The site on molybdopterin converting factor subunit 1, from an unclassified betaproteobacterium, posed a mixed chemical problem: a binder had to cover exposed aromatic side chains while accommodating the basic and acidic groups around them. All structures and binding effects described here were computed from models of the interface, and none was measured.

Target sequence: MLHVRMFASIKELTNTEEEFFPYENIETVTDLKKNLSLRGHPWETVFGGGMVVKAAVNKQFVADDFELRDGDEVAFFPPVTGG

Starting minibinder sequence: SREEEVIKDAISLINYVQEILEEVKDEEEKQESFLQFLDFMEAYDELLDSLKEDGEFDEEDLEEYNKKLKKLLKYAEKNFGDNEKYKKYVKKLQ

Backbone model:
Amino acid sequence: MLHVRMFASIKELTNTEEEFFPYENIETVTDLKKNLSLRGHPWETVFGGGMVVKAAVNKQFVADDFELRDGDEVAFFPPVTGG
Amino acid sequence: SREEEVIKDAISLINYVQEILEEVKDEEEKQESFLQFLDFMEAYDELLDSLKEDGEFDEEDLEEYNKKLKKLLKYAEKNFGDNEKYKKYVKKLQ
Repeated sequence: MLHVRMFASIKELTNTEEEFFPYENIETVTDLKKNLSLRGHPWETVFGGGMVVKAAVNKQFVADDFELRDGDEVAFFPPVTGG
Repeated sequence: SREEEVIKDAISLINYVQEILEEVKDEEEKQESFLQFLDFMEAYDELLDSLKEDGEFDEEDLEEYNKKLKKLLKYAEKNFGDNEKYKKYVKKLQ
């Protein structure tokens, strides 16, 4: 299982703070984002490529090609819009 | 309201950074992670300051934010007080 956490506007847009996601057919953060987007709206809006969603795996920001392992915590944050 | 959303998001971010400081055992990893999240914290501080000029925040939310930020910075000062990026962040909070 992956421990998936949504923060800030991502939490509000998806109405989900956290969930445990099966570690099946997922190699990278990109794969996880793709799987979440396939749920349809609002997940497609957030994870479908139109929004730059930052990911932290086990408390470290990573690029989307980062390889996930079973038991990883994956936290998603919106882009910072400070100006 | 936008004020309510922003301050609750800022509190949530502070809670996550507190988890980093408490749960990450490797000091180099802890510092790297903490410094990455300072950029987010700074952006929220600026956004909150901008909103204070035009609107009112819930007093309980403001108190919670200030209390949690103070607790976080007390912990961070102990570990990263000499770090230049941290010092710049604290100086901007004046």

The binder met the target mainly through its first two helices. Tyr16, Phe37 and Phe40 of the binder lay against a strand surface bearing the target's Phe7 and Phe77, next to a loop carrying Lys59 and Phe61. Each trial was compared with the baseline, the best design up to that point, and every substitution was in the binder.

Trial 1 changed Asp9 to Phe, Glu29 to Ser and Glu32 to Leu, and the predicted outcome for binding was essentially no change. Phe9 removed a like-charge pairing with the target's Glu12 and added packing there and on Ser9, but Ser29 gave up a backbone hydrogen bond to target Gln60, which position 32 still only grazed. These effects may have offset each other. The starting design remained the baseline.

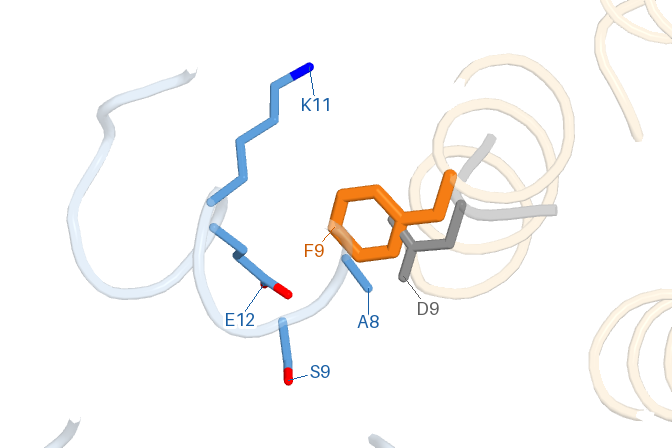
Asp9 to Phe beside target Ala8, Ser9, Lys11 and Glu12, with the old side chain in gray, the new one in orange and target residues in blue. Throughout, dashed lines are the polar contacts of just the one model drawn; a bond that most other predictions lack is treated as absent in the text.

In trial 2, Tyr16 to Arg, Phe40 to Val and Ala43 to Phe seemed to hurt predicted binding severely. No reliable complex emerged, and the set was dropped. Tyr16 and Phe40 had both packed widely, including on target Phe77, so lost aromatic coverage was a plausible cause, although crowding of target Val80 by Phe43 was also possible.

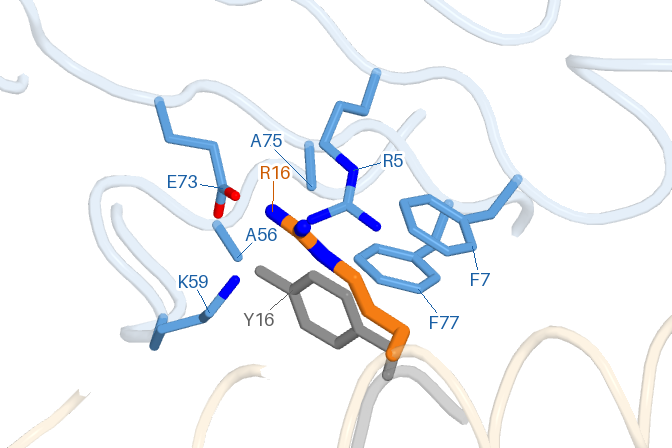
Tyr16 to Arg, overlaid on the earlier pose, among target Arg5, Phe7, Lys59, Glu73 and Phe77.

Trial 3 combined Phe37 to Met, Phe57 to Tyr and Asp58 to Leu, which made the modelled interaction neither stronger nor weaker. Met37 kept its contact with target Phe61, while both it and binder Phe40 lost Phe77. Loop positions 57 and 58 had no lasting contact with the target. A ring at position 37 thus appeared dispensable, but the baseline was unchanged.

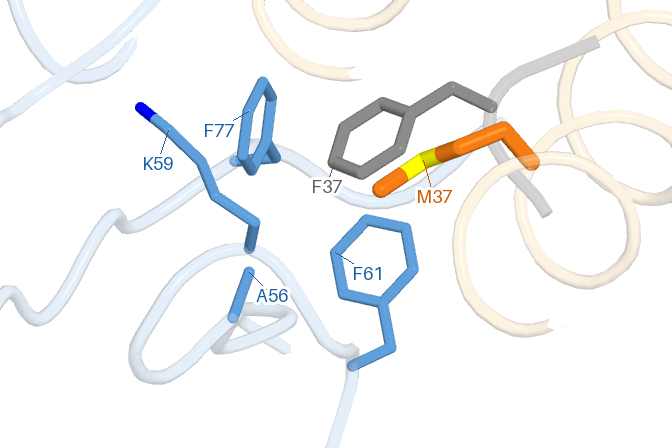
Phe37 to Met near target Lys59, Phe61 and Phe77.

Under Glu19 to Leu and Glu32 to Asn in trial 4, predicted affinity moved downward. Glu19 had formed salt bridges with target Arg5 and Lys59, whereas leucine only packed on Lys59. Asn32 lost a marginal contact with target Gln60. The missing charge pairs were the likelier cause, and neither substitution was kept.

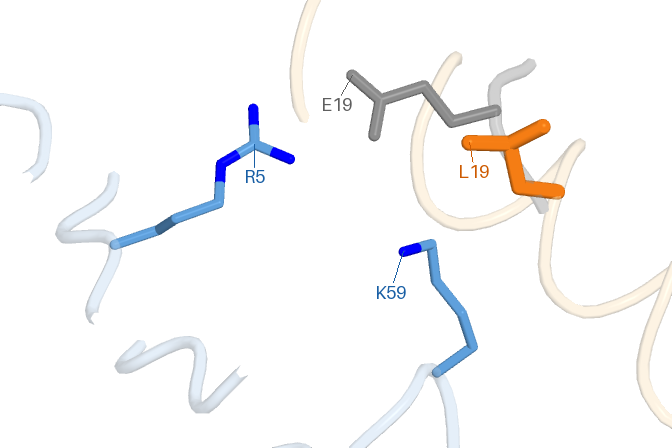
Glu19 to Leu beside target Arg5 and Lys59.

Trial 5 changed only Ser12 to Asp, in the first helix, and predicted binding improved. Serine had scarcely reached target Phe7. Aspartate packed on that ring, hydrogen-bonded to the backbone of Ala8 and formed a salt bridge with Lys11, while binder Leu13 gained contact with target Phe77. A short carboxylate appeared well matched to a backbone donor with a positive charge nearby. This design became the baseline.

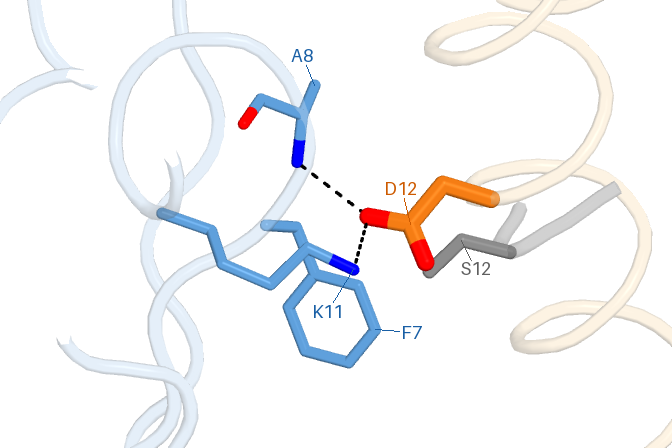
Ser12 to Asp beside target Phe7, Ala8 and Lys11.

Ile20 to Tyr and Phe40 to Met, in trial 6, appeared to hurt computed binding. Both kept their predecessors' partners, and binder Glu23 began to touch target Lys59. However, binder Val24 left Lys59, and Glu29 and Ser33 lost their hydrogen bonds to the same target loop. The bulkier Tyr20 may have disturbed the fit there. The pair was discarded.

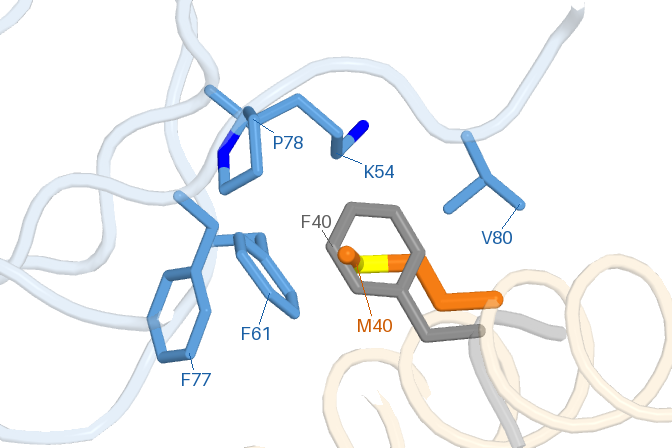
Phe40 to Met near target Lys54, Phe61 and Phe77.

In trial 7, Asp9 to Ser, Glu19 to Tyr and Gln36 to Ile made the predicted interaction far weaker. The variant could not be placed with confidence and was set aside. It lacked both the Glu19 carboxylate and the Gln36 amide, which in the baseline hydrogen-bonded to the backbone of target Phe61. Either loss could have mattered.

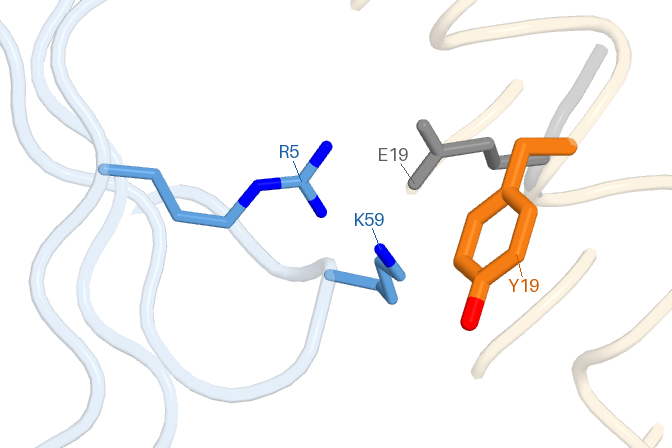
Glu19 to Tyr, overlaid on the earlier pose, beside target Arg5 and Lys59.

With Tyr16 to Phe alone in trial 8, expected affinity fell sharply, and no dependable binding mode was found. The substitution kept the ring and removed only the hydroxyl, which had hydrogen-bonded to target Glu73. That bond probably fixed the ring in place and satisfied a carboxylate at the interface. Tyr16 was retained.

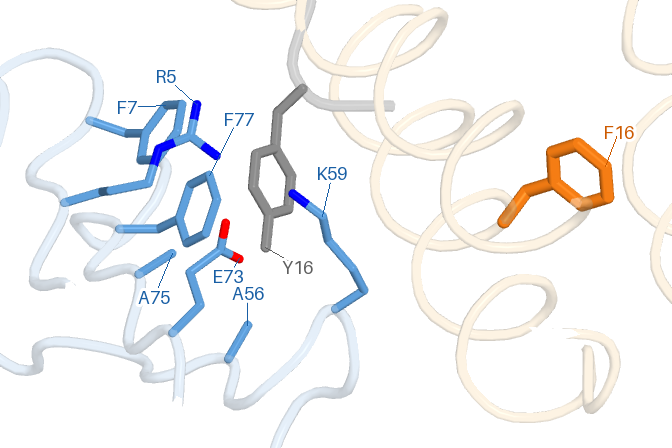
Tyr16 to Phe, overlaid on the earlier pose, among target Phe7, Lys59, Glu73 and Phe77.

Trial 9 introduced Arg2 to Leu and Asp12 to Met, and the outcome was a large decline in predicted binding. The arrangement of the complex became uncertain. Arg2 had only brushed target Thr81, so suspicion fell on Met12, which could not reproduce aspartate's polar bonds to target Ala8 and Lys11. The baseline stood.

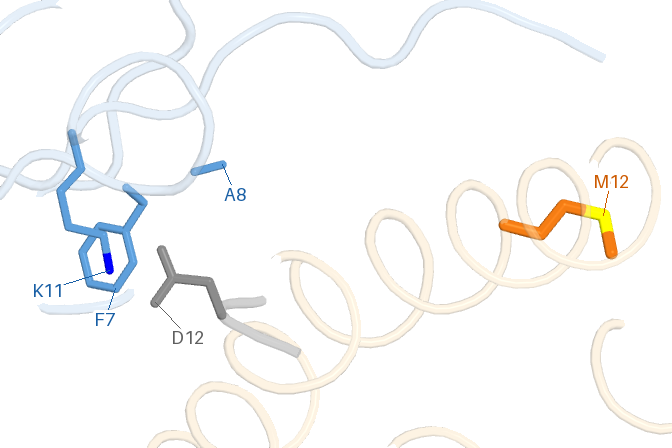
Asp12 to Met, overlaid on the earlier pose, beside target Phe7, Ala8 and Lys11.

In trial 10, Glu5 to Gln and Phe40 to Glu seemed to help modelled binding. Gln5 removed a negative charge near the target's Glu12 and packed on its Ser9. Glu40 gave up target Phe77 but still lay against Lys54 and Phe61, touched Val80 and formed a salt bridge with Lys54. Binder Leu47 also reached target Thr81. Better charge matching at either position could explain the gain, and both substitutions entered the baseline.

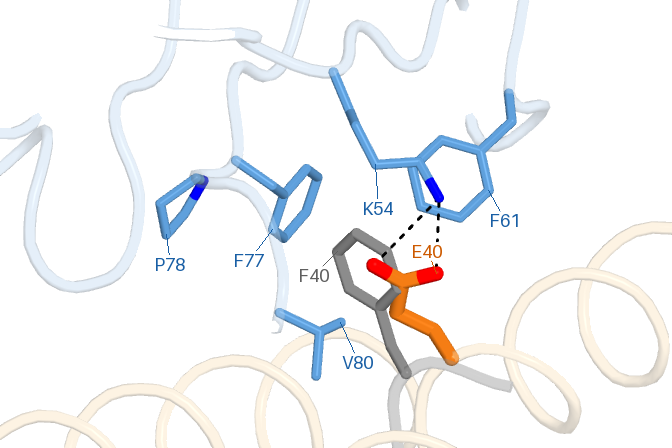
Phe40 to Glu near target Lys54, Phe61, Phe77 and Val80.

Trial 11 tested Glu32 to Lys, which left the predicted interaction about as strong as before. Both side chains packed on the target's uncharged Gln60, suggesting that the sign of the charge mattered little at this spot on the second helix. The substitution was not adopted in this trial.

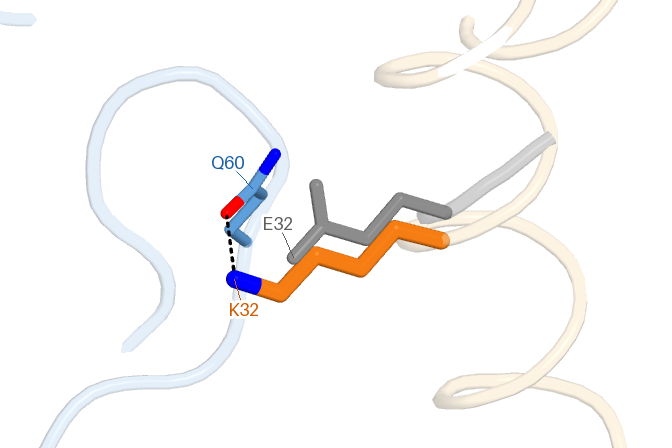
Glu32 to Lys beside target Gln60.

Under Ile20 to Met, Glu32 to Lys and Tyr86 to Phe in trial 12, computed affinity moved upward. Met20 and Lys32 kept the existing contacts with target Lys59 and Gln60, and Phe86 lay off the interface. Binder Tyr16 gained target Ala56, and binder Phe37 exchanged Phe77 for Lys59, while Leu13 also lost its packing on Phe77. Since Lys32 alone had been neutral, flexible Met20 may have allowed a better fit, though an indirect effect of Phe86 was not excluded. All three were carried forward.

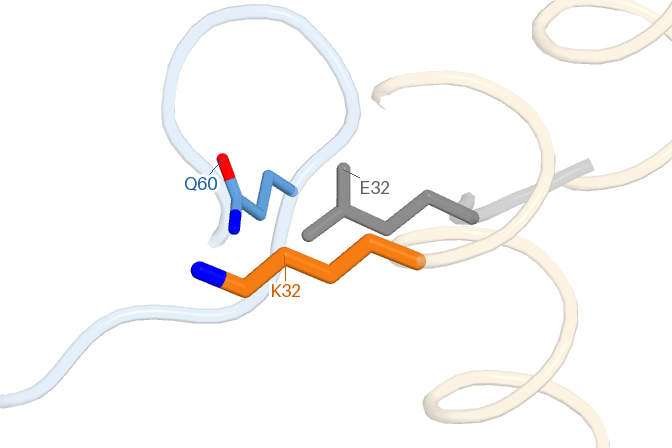
Glu32 to Lys beside target Gln60.

Trial 13 changed Lys32 to Ala and Glu40 to Trp, and predicted binding declined. Tryptophan spread onto target Phe77 and Pro78 but forfeited the salt bridge with Lys54, and Ala32 no longer reached Gln60. The extra nonpolar coverage apparently did not repay these losses, so the pair was rejected.

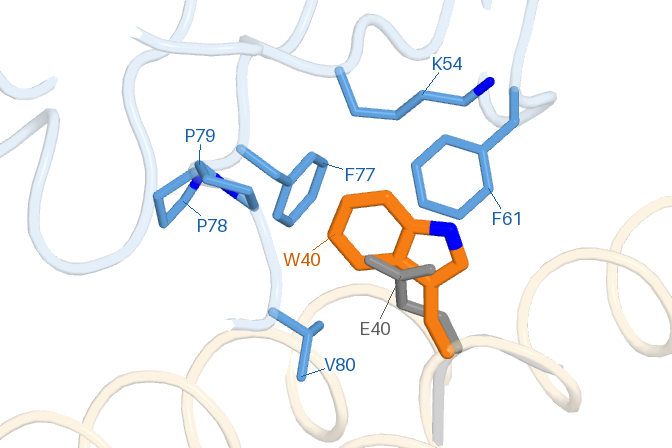
Glu40 to Trp near target Lys54, Phe61, Phe77, Pro78 and Val80.

Val24 to Tyr, in trial 14, appeared to hurt modelled binding greatly. This residue, in the loop after the first helix, had packed on target Lys59, but tyrosine made no steady contact. Binder Asp12, Lys32 and Glu40 also lost packing, although Leu13 regained some. The large ring probably shifted the binder's seating, and valine was kept.

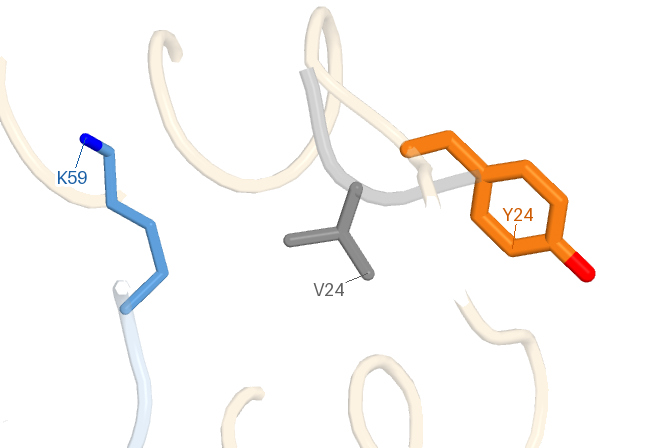
Val24 to Tyr near target Lys59.

In trial 15, Asp12 to Glu and Phe37 to Gln made the predicted interaction much weaker. Glu12 preserved the bonds to target Ala8 and Lys11 but left Phe7, while Gln37 traded packing on target Lys59 for a hydrogen bond to its backbone. Notably, binder Tyr16 lost its bond to target Glu73. Either the longer acid or the polar group at position 37 may have displaced it. Neither substitution was kept.

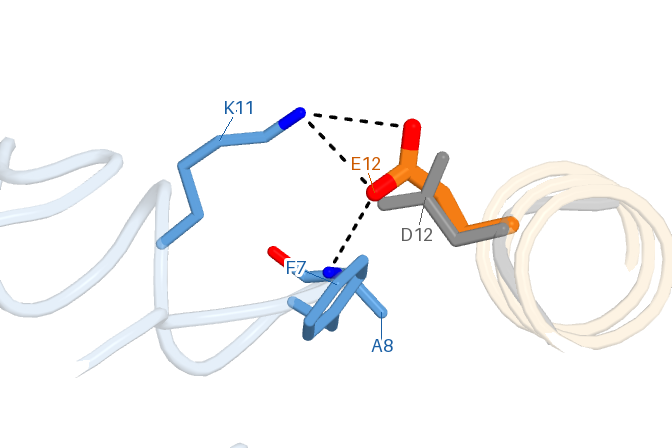
Asp12 to Glu beside target Phe7, Ala8 and Lys11.

With Asp12 to His, Ser33 to Phe and Tyr44 to Met in trial 16, expected affinity dropped steeply. No trustworthy pose was obtained, and the variant was abandoned. Histidine could not supply a negative charge for target Lys11, and Phe33 replaced a small hydrogen-bonding partner of the Lys59 backbone with a bulky ring. Tyr44 had packed on target Val80, so any of the three could have contributed.

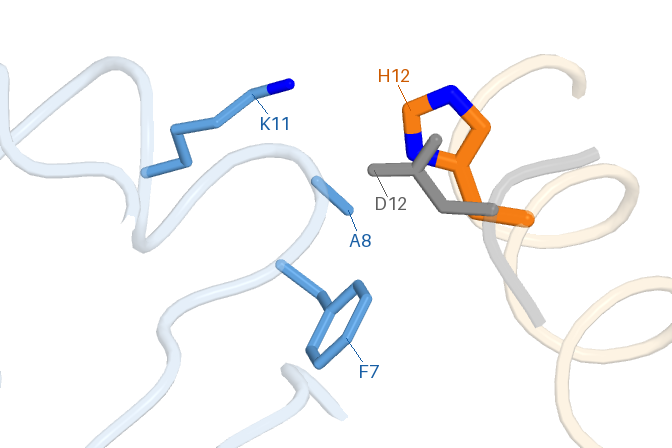
Asp12 to His, overlaid on the earlier pose, beside target Phe7, Ala8 and Lys11.

Trial 17 introduced Lys32 to Ile, Glu40 to Leu and Tyr44 to Trp, and the outcome was a large predicted decline. Ile32 lost target Gln60, Leu40 left Lys54 and Phe61 while gaining Phe77, and Trp44 touched Ala8 instead of Val80. The changed partners suggested that the binder had shifted, besides losing a salt bridge. The baseline was retained.

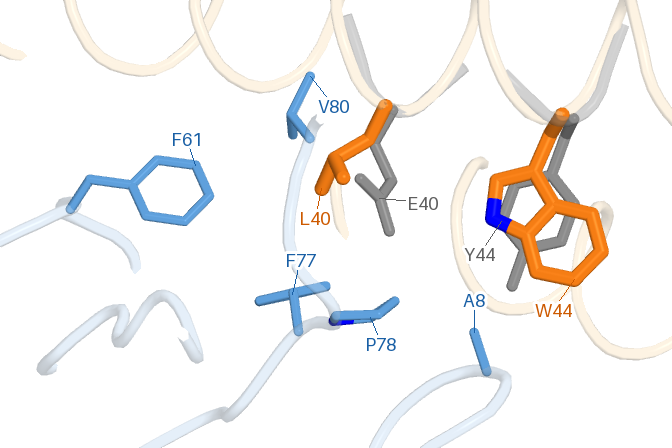
Glu40 to Leu and Tyr44 to Trp, with the old binder overlaid on the new pose, near target Ala8, Phe61, Phe77 and Val80.

In trial 18, Leu13 to Met and Glu19 to Gln seemed to hurt computed binding badly. Met13 packed more fully on target Phe61 and Phe77, but Gln19 offered a hydrogen bond to Arg5 in place of salt bridges with Arg5 and Lys59. Binder Asp12 and Glu40 also lost some packing. The pair was not kept. Every variant lacking the charge at position 19 had fared worse, although none changed that position alone.

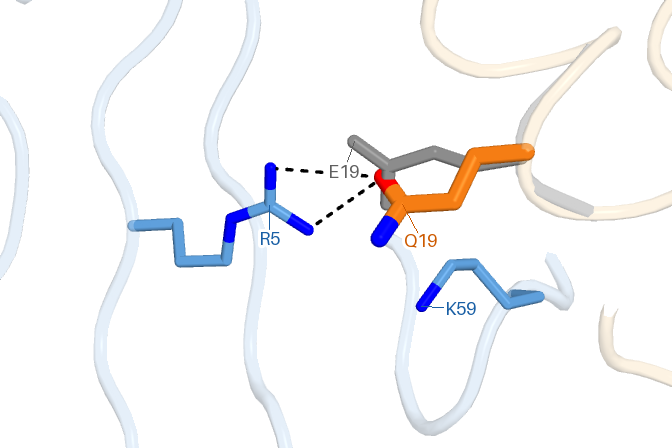
Glu19 to Gln beside target Arg5 and Lys59.

The best design was that of trial 12, predicted to bind far better than the start and with a confidently modelled interface. It carried Glu5 to Gln, Ser12 to Asp, Ile20 to Met, Glu32 to Lys, Phe40 to Glu and Tyr86 to Phe.

Final sequence: SREEQVIKDAIDLINYVQEMLEEVKDEEEKQKSFLQFLDEMEAYDELLDSLKEDGEFDEEDLEEYNKKLKKLLKYAEKNFGDNEKFKKYVKKLQ

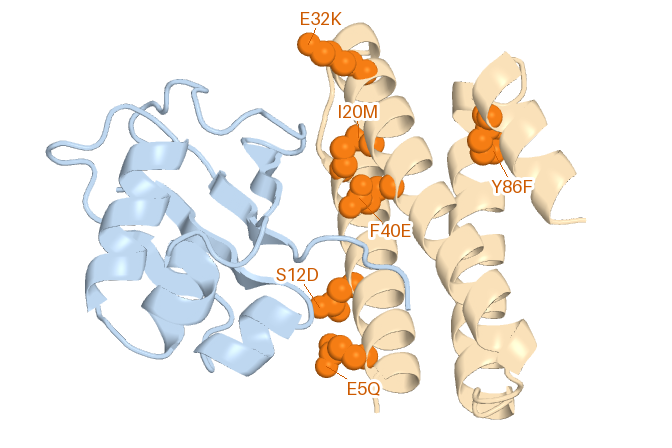
The whole final complex, with the target in pale blue, the binder in pale orange and side chains that differ from the start as orange spheres.

Overall, the predictions favored an aromatic core ringed by well-placed acids. The clearest evidence was for binder Tyr16, with its ring on target Phe7 and Phe77 and its hydroxyl on Glu73, and for Asp12, facing target Lys11 and the Ala8 backbone. Combined substitutions supported Glu19 against target Arg5 and Lys59, Glu40 against Lys54, and a neutral Gln5 near the target's Glu12. Along the target's Lys59 to Phe61 loop, the favored binder had Met20, a compact Val24, a nonpolar residue at 37, and Ser33 and Gln36 to bond with the backbone, while position 32 accepted either charge. The predictions argued against removing the Tyr16 hydroxyl, placing large rings beside Lys59, or giving up salt bridges for more nonpolar contact.